Nanobody design against a tautomerase cis-CaaD-like domain-containing protein

A phenylalanine on a helix, ringed by side chains from the nanobody's three binding loops (CDRs), distinguished this site on the target, a tautomerase cis-CaaD-like domain-containing protein.

Target sequence: MVQLVTVALHHRDHFSVGNARRVFDKQAYHWSIMIITSPGEAENVHSFDATDASHINPVTFRMNNPTMDWWFRSELDITPRRHEKLLGRIVIGEIPEDVSGEELGEFFQGIPLPVKNTDPQQSSVTWINDAIRALQEKGWAAEFDLDQFKAFAVSYADERMKGPEAEDPELKYFES

Starting nanobody: EVQLVESGGGLVQAGGSLRLSCVASGITISGSILAWYRQPPGNERDWVATINGDRTGYADSVKGRFTVSRDNAKNTLYLQMNSLEPEDTATYYCWDFRYQIWGQGTLVTVSS

All structures were computed, and every outcome came from comparing predicted interfaces, with nothing measured. Numbering is sequential along each chain and follows no antibody scheme.

That phenylalanine, target F24, lay against binder I33, T50, W95 and F97. Binder framework and CDR2 residues covered the neighbouring helical surface, while CDR1 and CDR3 reached the target loop spanning K116 to Q121. Each round modified the incumbent, the best design so far.

In round 1, the predicted effect of G31D+R98K+Y99F on binding was detrimental. Binder G31 had made a backbone hydrogen bond with target Q121, R98 a salt bridge with target D52, and Y99 hydrogen bonds with target N117. Phenylalanine lacks tyrosine's hydroxyl, a possible cost, but the variant had no reliable pose in which to check.

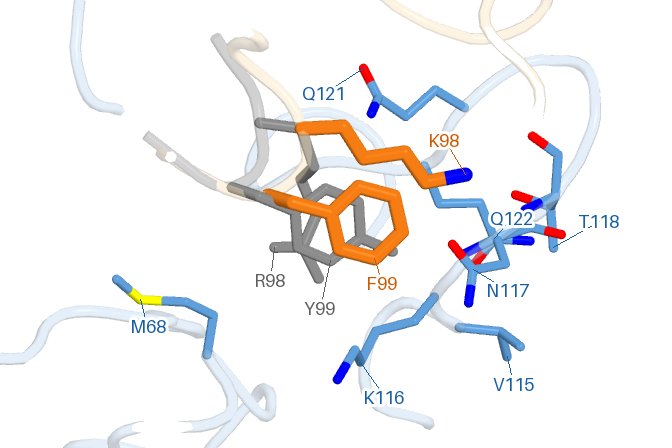
R98K+Y99F laid onto the earlier pose near target K116, N117 and Q121, with old side chains gray, new ones orange and target residues blue. Here and below, any dashes link polar atoms that lie close in one sampled model; only those that persist from model to model count as bonds in the text.

With R98K alone in round 2, the incumbent was expected to remain the better binder. This CDR3 arginine had rested against target W70 and Q121 while pairing with D52. Lysine kept the charge but gave no dependable pose, suggesting that charge alone did not reproduce arginine's fit.

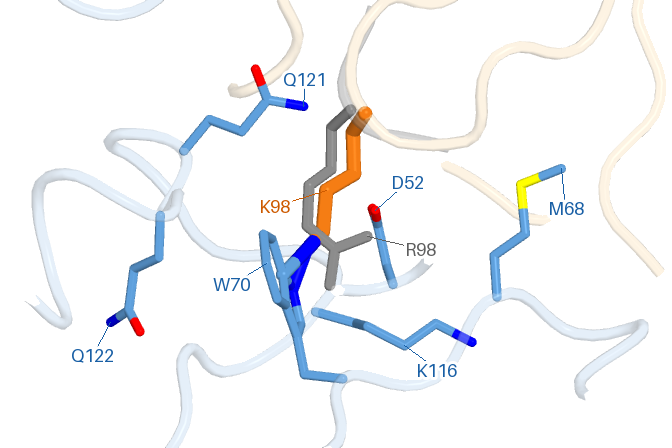
R98K beside target D52, W70 and Q121.

With T56V+F97D+R98S in round 3, binding was predicted to be far better, and this became the incumbent. In CDR3, F97 had lain against target R12, F15, F24 and Q27. Aspartate kept the F24 contact, formed a salt bridge with R12 and hydrogen-bonded to target Q121, plausibly suiting the polar rim of this aromatic patch. Binder S98 gave up the bridge to target D52, but its backbone bonded to target K116. CDR2 position 56 only grazed target V23, before and after.

Elsewhere, binder T28 and I33 gained backbone hydrogen bonds to target N117 and Q121 respectively, while binder Y99 no longer bonded to N117. A closer fit along that loop may have helped, though no swap could be credited individually.

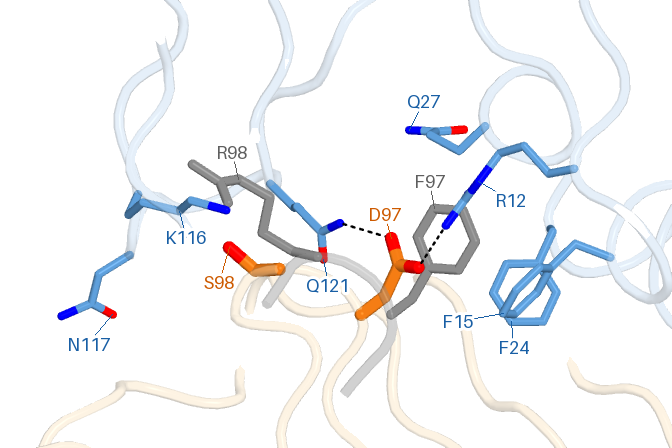
F97D+R98S among target R12, F24, K116 and Q121.

Judged against this incumbent, G31R in round 4 conferred greatly diminished predicted binding. The CDR1 glycine had paired backbone to backbone with target Q121, an approach that probably left little room for a side chain. The arginine variant could not be placed with confidence.

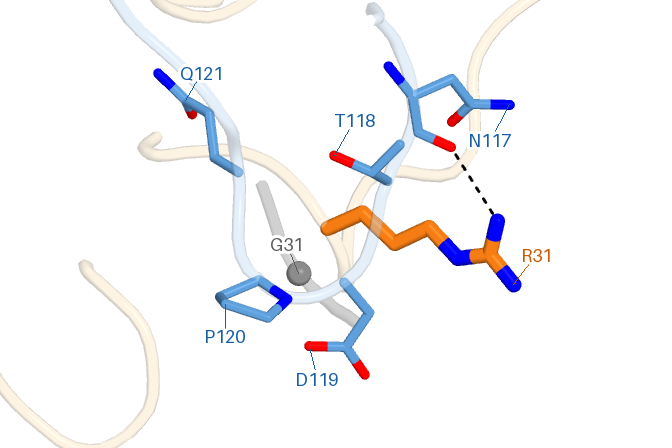
G31R beside target D119, P120 and Q121.

The computed effect of I27F+N52R+D97I in round 5 was strongly detrimental. Binder I27 had only brushed target N117, but N52 had bonded to the backbone of target V23, and D97 had paired with target R12. Isoleucine cannot make that salt bridge, one possible cause, although the new pose was uncertain.

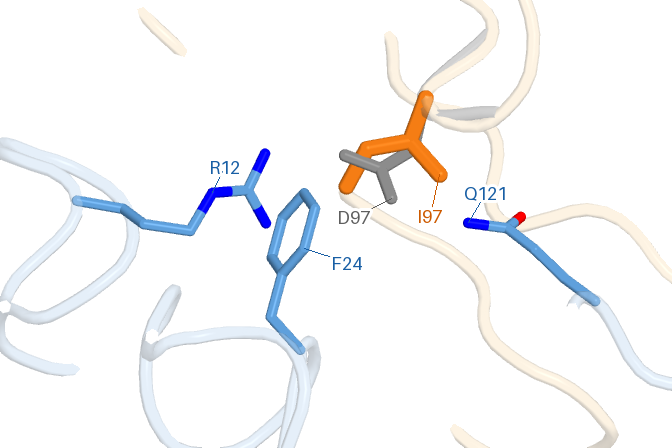
D97I laid onto the earlier pose near target R12, F24 and Q121.

If A59N+S98A+Y99L went ahead, round 6 predicted, the incumbent would be much the better binder. The nanobody shifted pose. Binder positions 98 and 99 left target K116, with alanine skimming target D13 and leucine resting on H14, while binder position 59 traded a faint contact with target N19 for one with R62. That rearrangement obscured each swap's role.

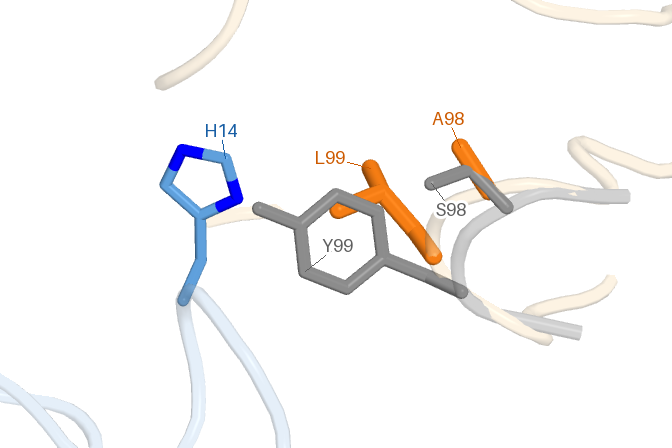
S98A+Y99L near target H14, with the incumbent laid onto the variant's pose.

With S30R+G31F+Y99S in round 7, binding was expected to be far poorer. All three positions had engaged one loop: binder S30 and G31 hydrogen-bonded to target D119 and Q121, and binder Y99 leaned on target K116. No trustworthy pose emerged, perhaps because two bulky residues crowded CDR1's approach.

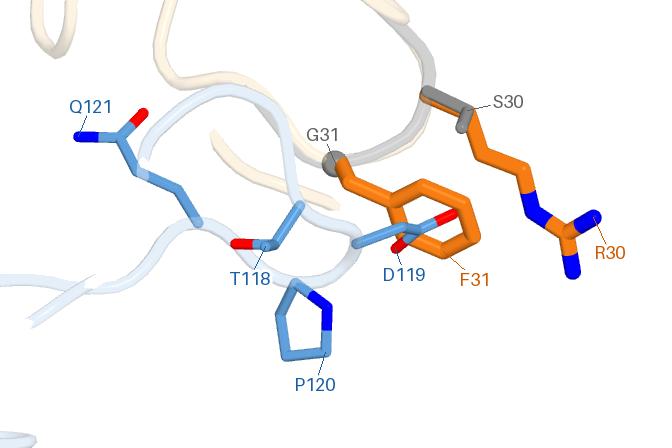
S30R+G31F laid onto the earlier pose beside target T118 through Q121.

Set against the incumbent, G31D in round 8 conferred much weaker modelled binding. The pose became uncertain, and with it the backbone bond to target Q121. Since acidic and basic replacements had each fared badly alone, glycine's small size or backbone freedom probably mattered more than charge.

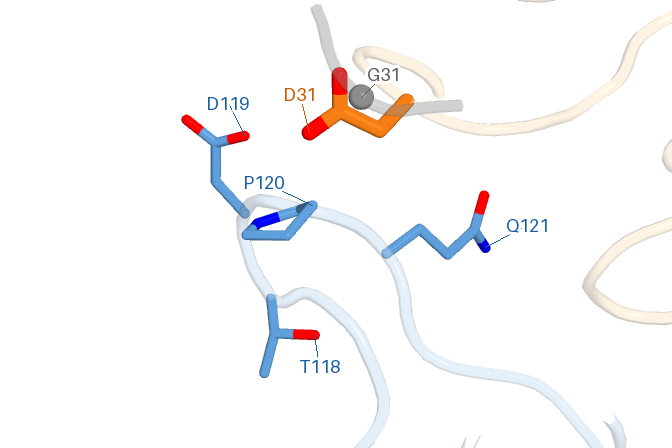
G31D beside target T118, D119, P120 and Q121.

In round 9, the effect of G57Y on predicted binding was sharply unfavorable. This CDR2 glycine had scarcely met target V23, and the variant lacked a reliable pose, so contacts did not explain the loss. A large ring may have crowded the target helix or distorted CDR2.

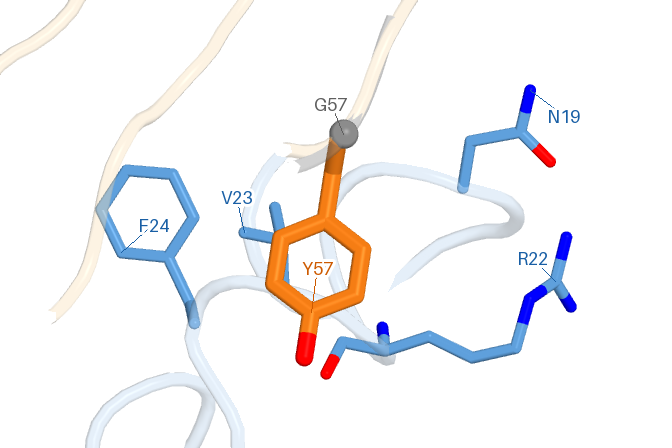
G57Y laid onto the earlier pose near target N19, R22 and V23.

W95S in round 10 left the incumbent the better predicted binder by far. The CDR3 tryptophan had pressed against target F15 and F24, a hydrophobic surface that a small, polar serine could hardly cover. The variant's placement was unresolved, but this lone swap suggested that the aromatic packing was an anchor.

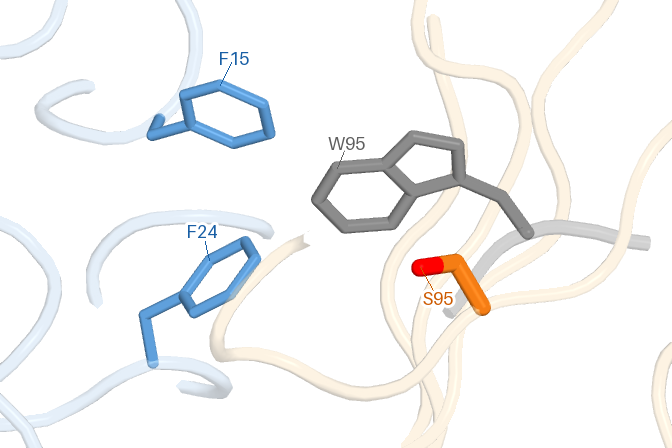
W95S beside target F15 and F24.

With S32D+D97S+Y99V in round 11, computed binding was much poorer. Binder S32 had lightly touched target Q121, D97 had bridged to target R12, and Y99 had lain on target K116. No clear pose replaced that arrangement. Losing the charge at 97 again offered an explanation, though the other swaps could have contributed.

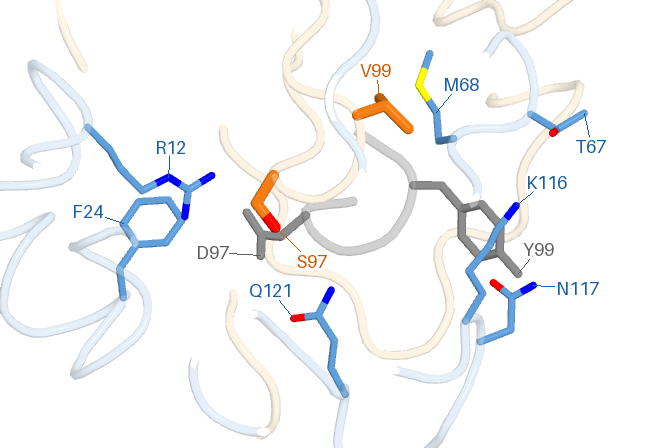
D97S+Y99V near target R12, F24, K116 and Q121.

Compared with the incumbent, S30F+R55D+Y58R in round 12 was predicted to diminish binding greatly. In CDR2, R55 had formed a salt bridge with target D25, which an aspartate would probably repel. Binder S30 had bonded to target D119, and the Y58 backbone to target N19. The variant's own contacts could not be established.

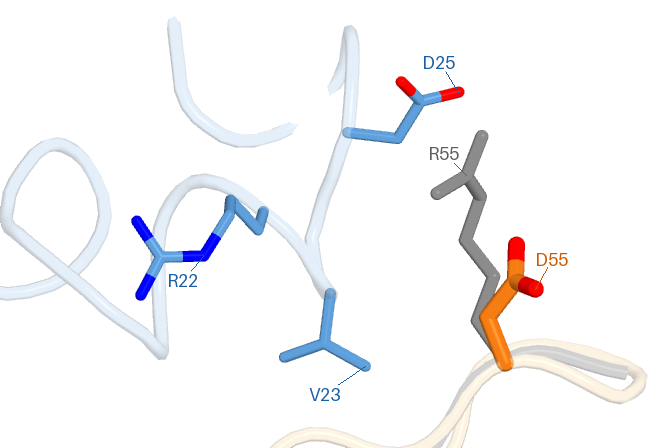
R55D laid onto the earlier pose near target R22, V23 and D25.

The modelled effect of T28Y+G57F+Q100N in round 13 was heavily detrimental. Binder T28's backbone bond to target N117 and Q100's glancing contact with target D52 disappeared, and neither replacement found a steady partner. In an altered pose, binder F57 met target H11, V17 and M161. As in round 9, a ring at 57 may not have fitted the original arrangement.

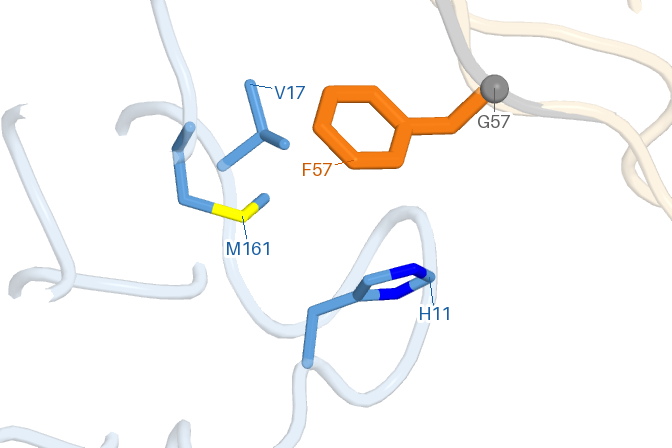
G57F near target H11, V17 and M161, with the incumbent laid onto the variant's pose.

With G31T+S98L+Q100N in round 14, the incumbent was expected to stay well ahead as a binder. The swaps replaced both G31 and S98, whose backbones had held target Q121 and K116, along with the marginal Q100. The pose was indeterminate. Given rounds 4 and 8, losing the glycine might alone have sufficed.

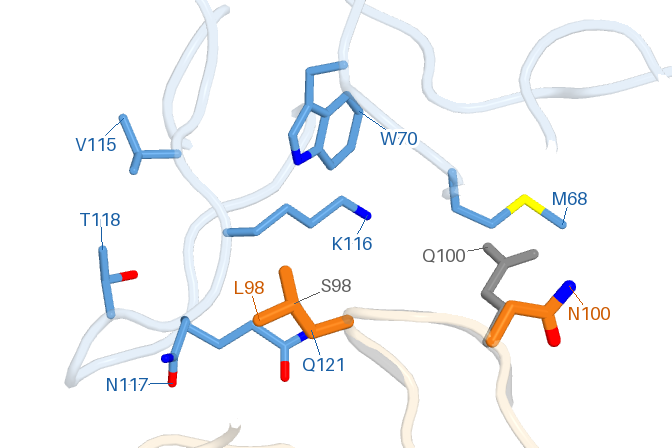
S98L+Q100N laid onto the earlier pose near target M68, W70, K116 and Q121.

Once T28V+Y58F+S98Y was made in round 15, binding was predicted to be far worse. The original residues had bonded through their backbones to target N117, N19 and K116 respectively. Such bonds can survive a swap, but a new side chain, particularly tyrosine replacing serine, may displace the backbone. Without a credible pose, the cause stayed open.

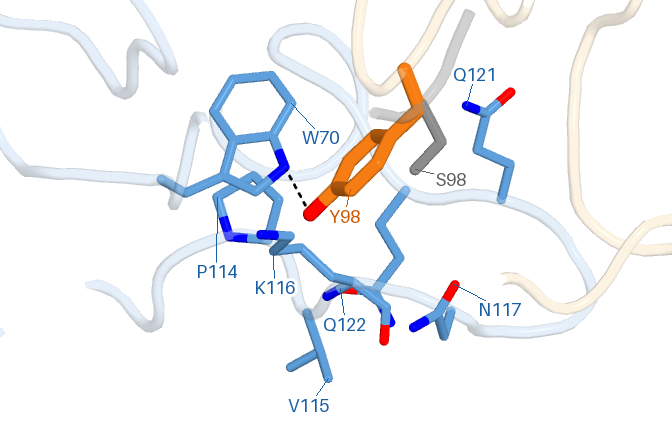
S98Y among target W70, K116, N117 and Q121.

Judged against the incumbent, Q100R in round 16 conferred improved predicted binding and was kept. The CDR3 glutamine had hardly reached target D52, whereas arginine formed a salt bridge with it and hydrogen-bonded to its backbone. Its length and positive charge apparently recovered, from a new position, the pairing surrendered in round 3.

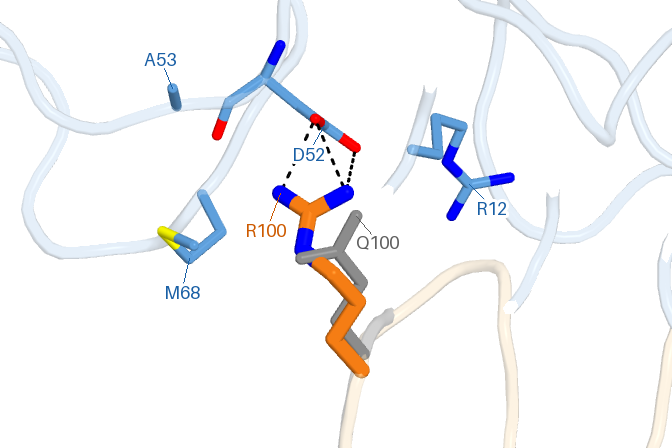
Q100R beside target R12, D52, A53 and M68.

The best design overall carried T56V+F97D+R98S+Q100R. Its interface was modelled with confidence, and it was predicted to bind far better than the starting nanobody.

Final nanobody: EVQLVESGGGLVQAGGSLRLSCVASGITISGSILAWYRQPPGNERDWVATINGDRVGYADSVKGRFTVSRDNAKNTLYLQMNSLEPEDTATYYCWDDSYRIWGQGTLVTVSS

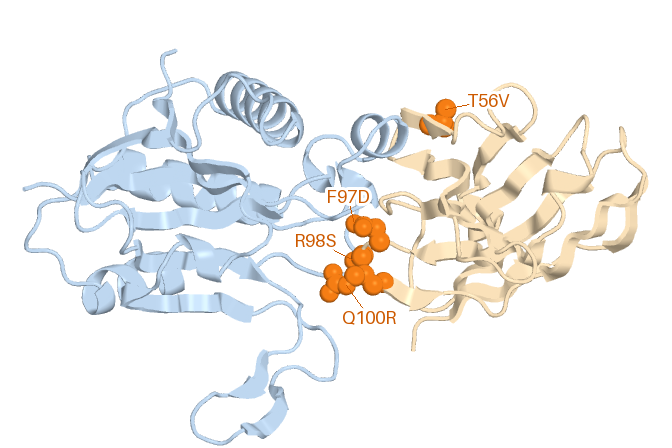
The whole final complex, with the target pale blue, the binder pale orange and the side chains of T56V+F97D+R98S+Q100R as orange spheres.

The predictions favored a hydrophobic centre bordered by matched charges. A large aromatic at binder 95 covered target F15 and F24, while an acid at binder 97 faced target R12, and arginines at binder 55 and 100 faced target D25 and D52. Lone swaps supported W95 and R100, whereas the evidence for D97 and R55 came from combinations. Binder I33, Y37, W47, T50 and D60 also engaged the helical surface but were never varied.

Along the target loop from K116 to Q121, the predictions favored small residues and backbone hydrogen bonds, most clearly glycine at binder 31 and, less certainly, serines at 30 and 98. They argued against replacing G31, shrinking W95 to serine or placing an aromatic ring at 57, and more tentatively against removing the charge at 97 or reversing it at 55.